User: The target is a DUF6894 family protein from the Sinorhizobium/Ensifer group.

Target sequence: MRRYLFNIYAAGVVSRDEVGRKYPSDGPAVAYGQRIVDELTKDDDYRDAVIDVITASGRLVARLISSEAPLVYHVGQPTRQVSLH

Starting minibinder: MLILEIKINGKTVKEEEFKNEKEAIKFVKKFNKKAKKKHKKYAKKIGGRLMEIPKKVEDLVNKELIVRSLFVILLEDELKTVSVKYIIREKQ

The predicted pose of the binder on its target:
């Protein structure tokens, strides 16, 4: 069992997880973090939410955004930007 | 006169009048402190824990002052959110 921290970045601010939750490995921790960010981003005020899944030792396991994030391409991409939809 | 509207999860739960912005913000701080305490207690009761996304203040185009607060109750297999929005506007 390893302790994982779930830091939430949303609405231009950060909330650091000081308690965390224990999982046997990275996979279950990432799955939990994904559930958090998917629920948070249902609120339009928090659609930009990002979650960092970090071990208690400080290793960044994953940086998570909504699994249903809209397809938005940057100007420097070789594909058409807004015309894809 | 100013009007403070408080929305919880998109539903208006309170409207109140204030003389000026300073008094409305004082009320917002008190209300949010009580809400944080209430939801922290509830989270512990149902076997979870609370994370708060700190209040953010925005001054919008239509001269409304908006404060947002989010309480996230973390459970083993799910989460619950309480989104609190404070809207301060001039009474028309």
């Amino acid at each position: 069992m390893r302790r994982y921290l779930f830091n939430i970045y949303a609405a231009g601010v950060v909330s650091r997880d000081e308690v965390g939750r224990k999982y046997p490995s990275d996979g279950p921790a990432v799955a939990y973090g994904q559930r958090i960010v998917d629920e948070l981003t249902k609120d339009d005020d928090y659609r930009d939410a990002v979650i960092d899944v970090i071990t208690a030792s400080g290793r960044l396991v994953a940086r998570l955004i909504s699994s249903e994030a809209p397809l938005v391409y940057h100007v420097g991409q070789p594909t058409r930007q807004v015309s894809l939809h | 006169m100013l009007i403070l509207e408080i929305k919880i999860n998109g539903k208006t739960v309170k409207e109140e009048e204030f003389k000026n912005e300073k008094e409305a913000i004082k009320f917002v701080k008190k209300f949010n402190k009580k809400a944080k305490k209430k939801h922290k207690k509830y989270a512990k009761k149902i076997g979870g824990r609370l994370m708060e996304i700190p209040k953010k203040v925005e001054d919008l185009v239509n001269k409304e002052l908006i404060v947002r607060s989010l309480f996230v109750i973390l459970l083993e297999d799910e989460l619950k959110t309480v989104s609190v929005k404070y809207i301060i506007r001039e009474k028309q």

Reply: Every structure and outcome here is predicted, and none is measured.

User: Is the M51W variant predicted to bind more tightly than the starting design?

Reply: No, less tightly. Binder M51, on strand 3, rests against target I8, S15 and D17. The variant has no reliable pose, so it is only an inference that tryptophan is too bulky there.

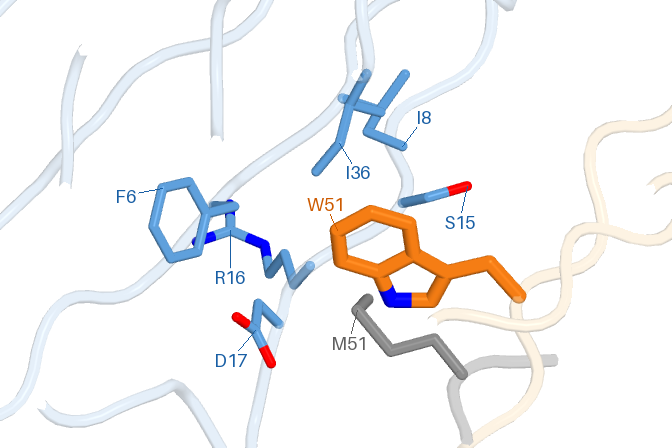
M51W near target I8, S15 and D17, with the old side chain gray, the new one orange and target residues blue. The close-ups each come from a single predicted structure, whose polar contacts are dashed; the description keeps to bonds found in a majority of the models.

User: Is V57E+L79I something I'd regret ordering, binding-wise?

Reply: No, predicted binding improves greatly, making this the incumbent, the design that later steps build on. On binder strand 5, L79 touches target helix residues I36 and E39; I79 adds Y32 and R35. Binder I53 gains target A10, L40 and Y46, while binder K56 leaves target A11. Position 57 makes no lasting contact either way. Isoleucine's branching may suit the helix better, but neither replacement is tested alone.

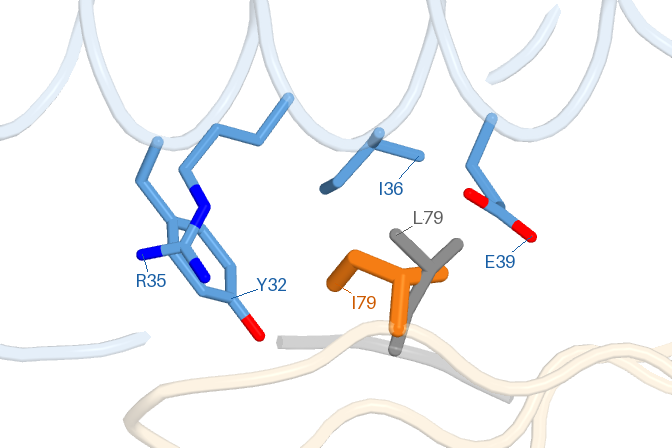
L79I beside target Y32, R35, I36 and E39.

User: In what direction, if any, would E52F+R68N move binding?

Reply: It is predicted to stay about level. Binder position 52 keeps its backbone hydrogen bond to target S15, which needs no particular side chain. On strand 4, R68N gives up a salt bridge to target D45, but binder K85 forms one, perhaps compensating.

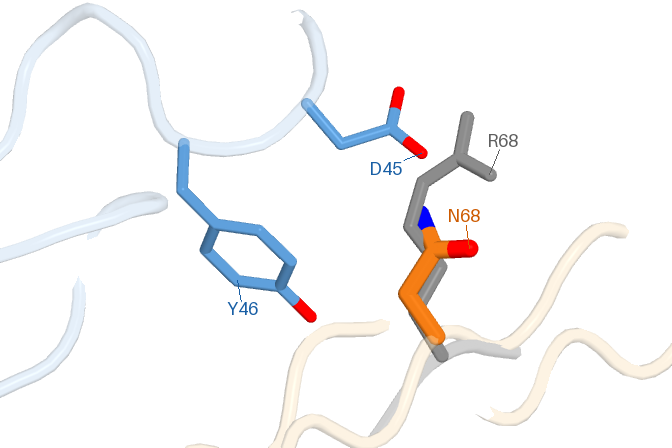
R68N beside target D45 and Y46.

User: If the incumbent acquires E78I+I79W, which way would binding move?

Reply: Sharply downward, the prediction says. Binder loop residue E78 has no regular partner, while I79 lies against the target helix. Tryptophan may crowd that site, but no trustworthy pose emerges and either replacement could be responsible.

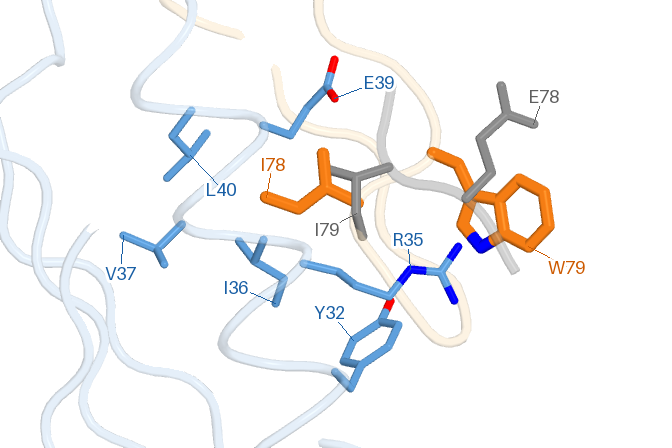
E78I+I79W laid onto the earlier pose, near target Y32, R35, I36 and E39.

User: Categorise E78L: affinity-enhancing, affinity-reducing or affinity-neutral.

Reply: Strongly affinity-reducing, as modelled. Neither side chain holds onto the target, though binder I53 loses target A10 and binder S83 loses its hydrogen bond to target D43. The contacts do not readily explain so large a drop.

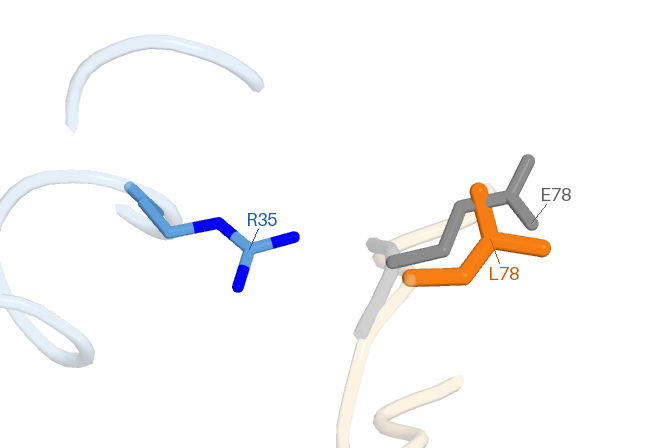
E78L near target R35.

User: Does R68E+D77E bind more tightly than the incumbent?

Reply: No, it is predicted to bind far less tightly. R68E turns the salt bridge with target D45 into a meeting of negative charges, a plausible cost despite a new hydrogen bond to target Y46. D77E turns a glancing contact with target R35 into a salt bridge, yet packing on target A10 and Y32 is lost elsewhere.

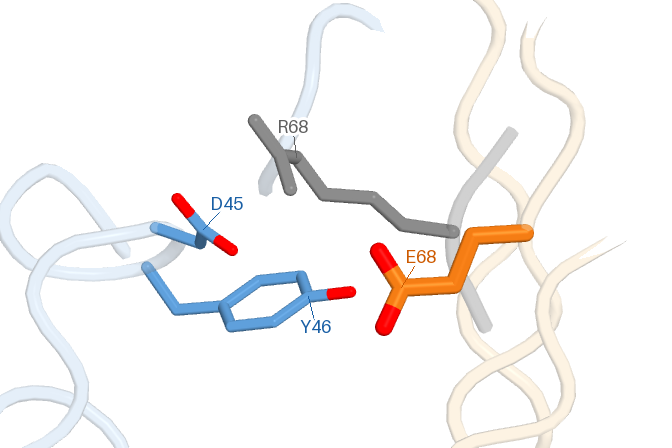
R68E beside target D45 and Y46.

User: Would I regret ordering M51F+L70A?

Reply: Not really; expected binding is about unchanged, and the incumbent stays. Binder F51 keeps methionine's partners, and binder A70 still reaches target Y46. A backbone hydrogen bond to target S15 disappears while one to target Y46 appears, possibly an even trade.

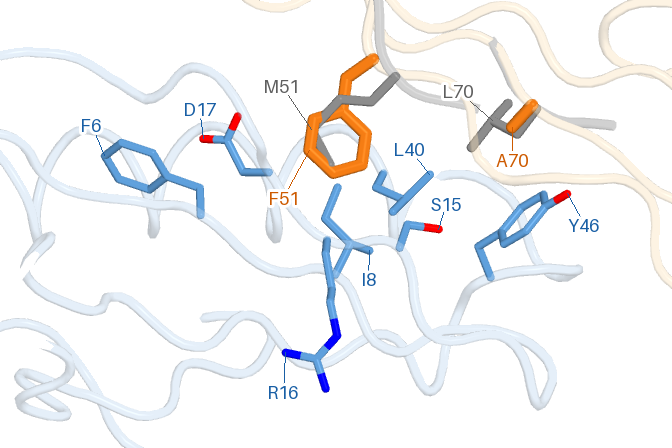
M51F+L70A among target I8, S15, D17 and Y46.

User: Which way, if any, would K55S move binding?

Reply: Upward in the prediction, so it joins the incumbent. On binder strand 3, K55 leans on target A11, whereas S55 has no persistent contact. Binder K85 gains a salt bridge to target D45, and binder P54 eases off target V13. Any benefit seems indirect.

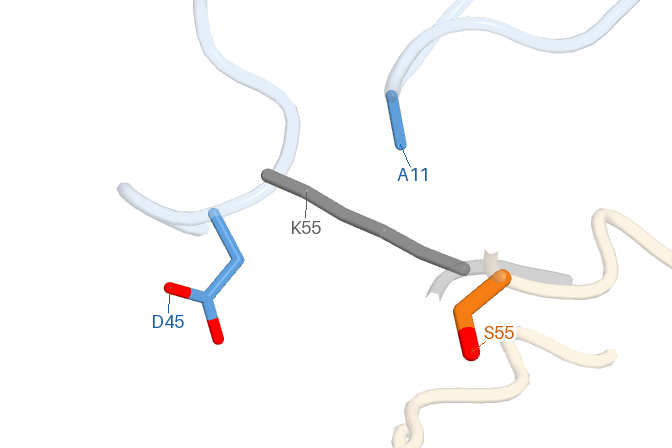
K55S with target A11 and D45.

User: Suppose the incumbent acquires R68Y+E78W. Where does binding go?

Reply: Far downward, by prediction. Binder Y68 still touches target D45 but cannot form arginine's salt bridge. Binder W78 only grazes target Y32 and R35, much as glutamate grazes the latter. Since E78L is damaging alone, losing that glutamate may matter here too.

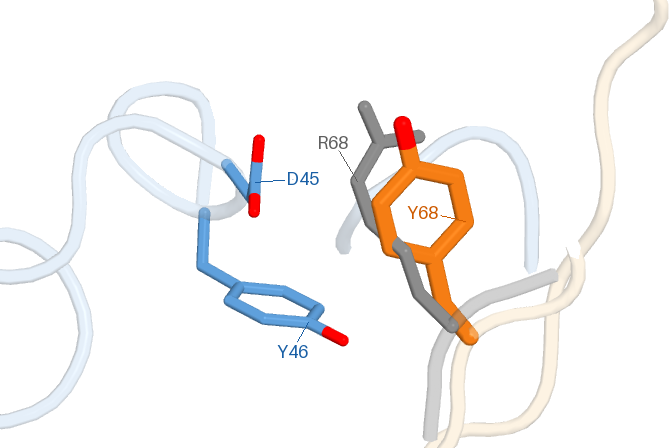
R68Y beside target D45 and Y46.

User: Is T81Y affinity-enhancing, affinity-reducing or affinity-neutral?

Reply: Heavily affinity-reducing, as computed. On binder strand 5, T81 skims target E39 and L40. Tyrosine presses against E39, but binder V72 loses target L40, and binder I79 loses target Y32 and R35. Binder R49 also nears the like-charged target R21. The large ring may wedge the binder away from the helix.

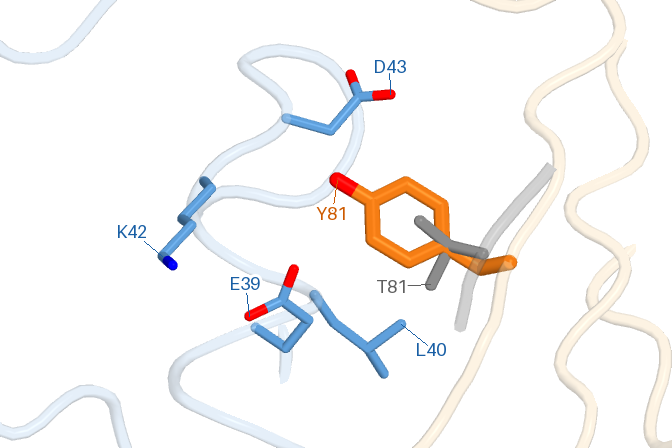
T81Y near target E39, L40, K42 and D43.

User: Does P54L+I73P bind more tightly than the incumbent?

Reply: No, its modelled binding is much weaker. Binder P54 only brushes target V13 and S15, and binder I73 has no stable target contact. The variant gives no dependable pose. Proline lacks a backbone NH and may disrupt strand 4, though P54L could contribute.

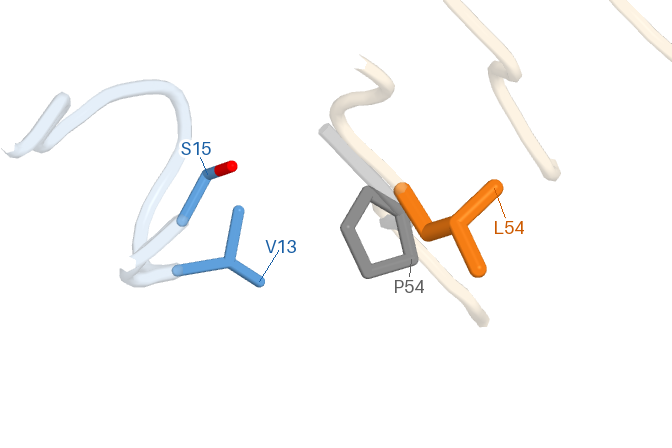
P54L beside target V13 and S15.

User: Is R49M+R68K an order I'd regret?

Reply: Probably; predicted binding gets worse. Binder R49 forms a salt bridge with target D17, lies against V19 and G20, and hydrogen-bonds to the G20 backbone. Methionine retains only V19. Binder K68 preserves the bridge to target D45, so position 49 is the likelier cause.

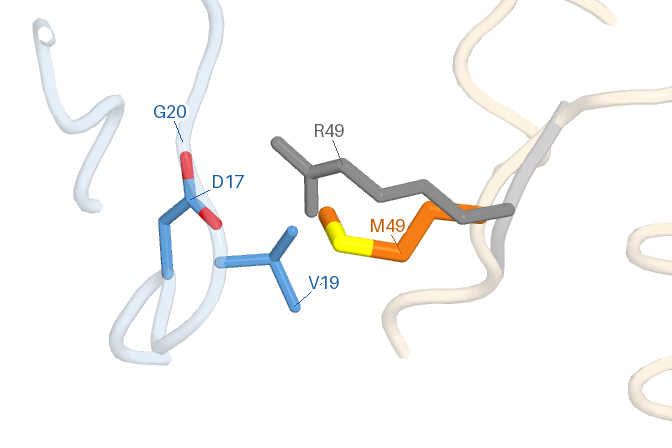
R49M beside target D17, V19 and G20.

User: In what direction, if any, would M51F+I79K shift binding?

Reply: Steeply downward, as predicted, with no credible pose. Binder M51 normally meets target I8, S15 and D17, and phenylalanine is tolerated there alongside L70A. Suspicion therefore falls on I79K, which would put a charge beside the target's hydrophobic I36 and positive R35.

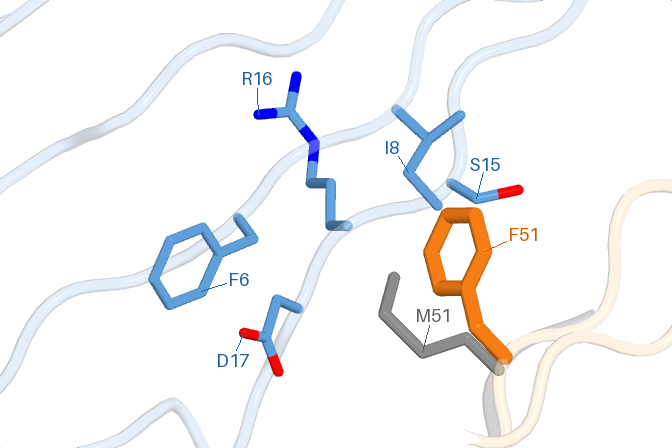
M51F laid onto the earlier pose, near target I8, S15 and D17.

User: If the incumbent takes on R49N+R68D, which way does binding move?

Reply: A large fall is expected. Of arginine's partners, binder N49 keeps only target V19. R68D swaps attraction to target D45 for likely repulsion, as R68E does, and binder S83 loses its hydrogen bond to target D43. This step cannot apportion the damage.

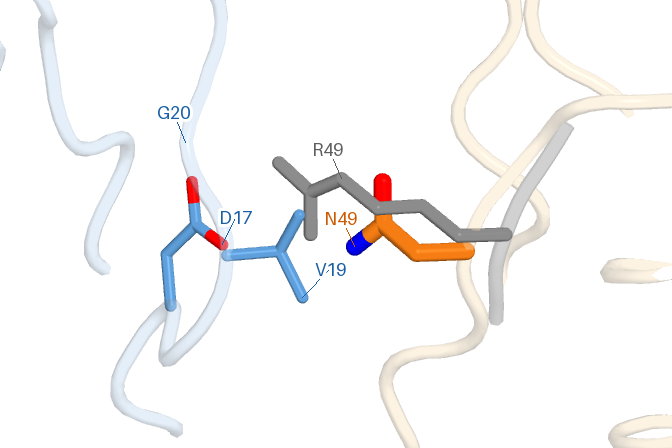
R49N beside target D17, V19 and G20.

User: Categorise M51Q+I53V: enhancing, reducing or neutral for affinity.

Reply: About neutral in the prediction, so it is not kept. Binder Q51 still touches target I8 and D17, adding hydrogen bonds to the F6 and S15 backbones and the S15 side chain. I53V keeps target I8 but loses A10 and Y46. New polar bonds may balance the reduced packing.

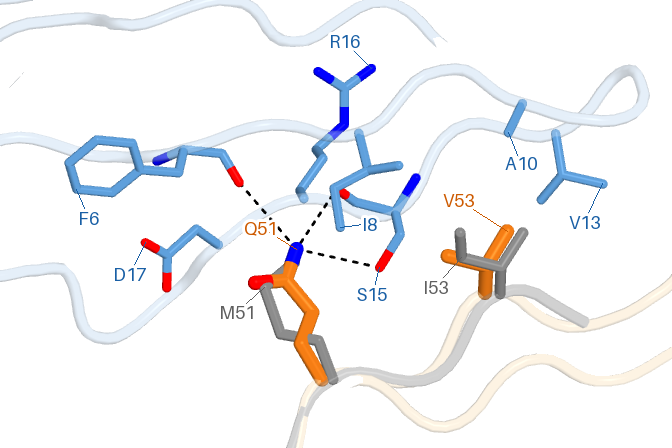
M51Q+I53V among target F6, I8, A10, S15 and D17.

User: Does R49N+I53Q bind more tightly than the incumbent?

Reply: No, about as tightly, by prediction. R49N again forfeits target D17 and G20. I53Q loses target Y46 but keeps I8 and A10, and hydrogen-bonds to S15 and the backbones of A10 and V13. Those bonds may offset the missing salt bridge.

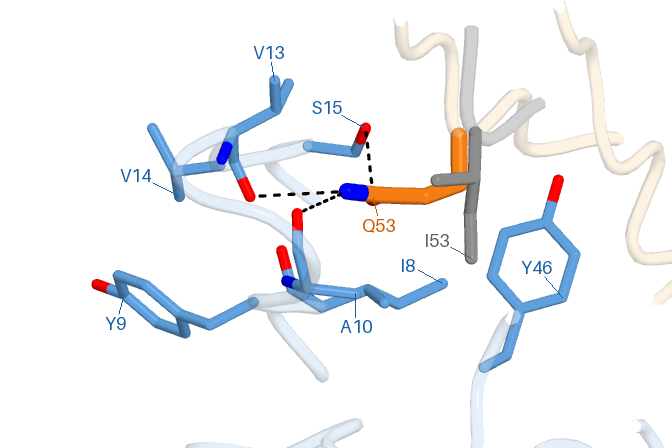
I53Q among target I8, A10, V13 and S15.

User: Would I regret ordering I53V+K56A?

Reply: No, predicted binding improves, and both replacements are kept. Binder V53 holds target I8 and A10 while losing Y46. Where binder K56 touches target V13, A56 pairs backbone to backbone with target V82 and nestles against V82 and L84. Binder K29 gains target L84 and H85, and binder E57 gains target T79. Alanine may make room for the target's C-terminal stretch, though its effect is not isolated.

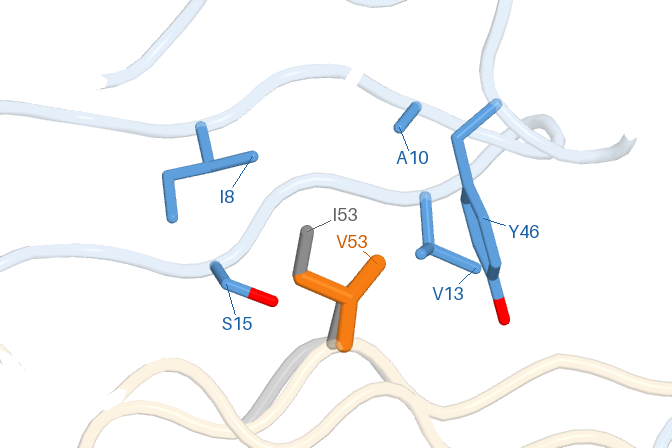
I53V near target I8, A10 and Y46, with the old binder laid onto the new pose.

User: Which design is best overall, and what does this target want?

Reply: The best carries I53V+K55S+K56A+V57E+L79I and is predicted to bind far better than the start.

Its sequence: MLILEIKINGKTVKEEEFKNEKEAIKFVKKFNKKAKKKHKKYAKKIGGRLMEVPSAEEDLVNKELIVRSLFVILLEDEIKTVSVKYIIREKQ

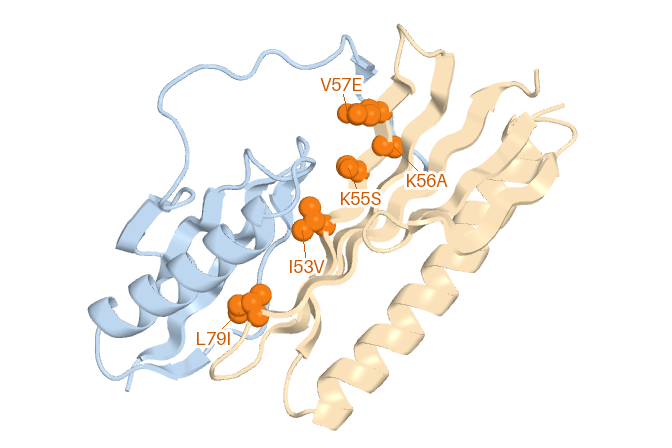
The whole final complex, with the target pale blue, the binder pale orange and side chains that differ from the start as orange spheres.

The predictions favor a binder whose strand 3 makes backbone hydrogen bonds, from E52 to target S15 and from A56 and E58 to target V82 and R80, with small side chains at binder positions 55 and 56. Around target I8, they favor methionine at binder position 51 and valine at 53, although glutamine is tolerated at either in paired replacements. Binder R49 suits target D17; its loss goes unpenalised only alongside I53Q.

Against the target helix, they favor aliphatic side chains at binder positions 70, 72, 74 and 79, with isoleucine at 79 and a compact threonine at 81. Target D45 is best met by positive charge, from binder R68 and K85. Binder E78 is worth keeping, though its contacts do not show why.

They disfavor M51W, E78L and T81Y individually. With less certainty, because these come paired with other replacements, they also argue against an acid at binder position 68, proline at 73, and tryptophan or lysine at 79.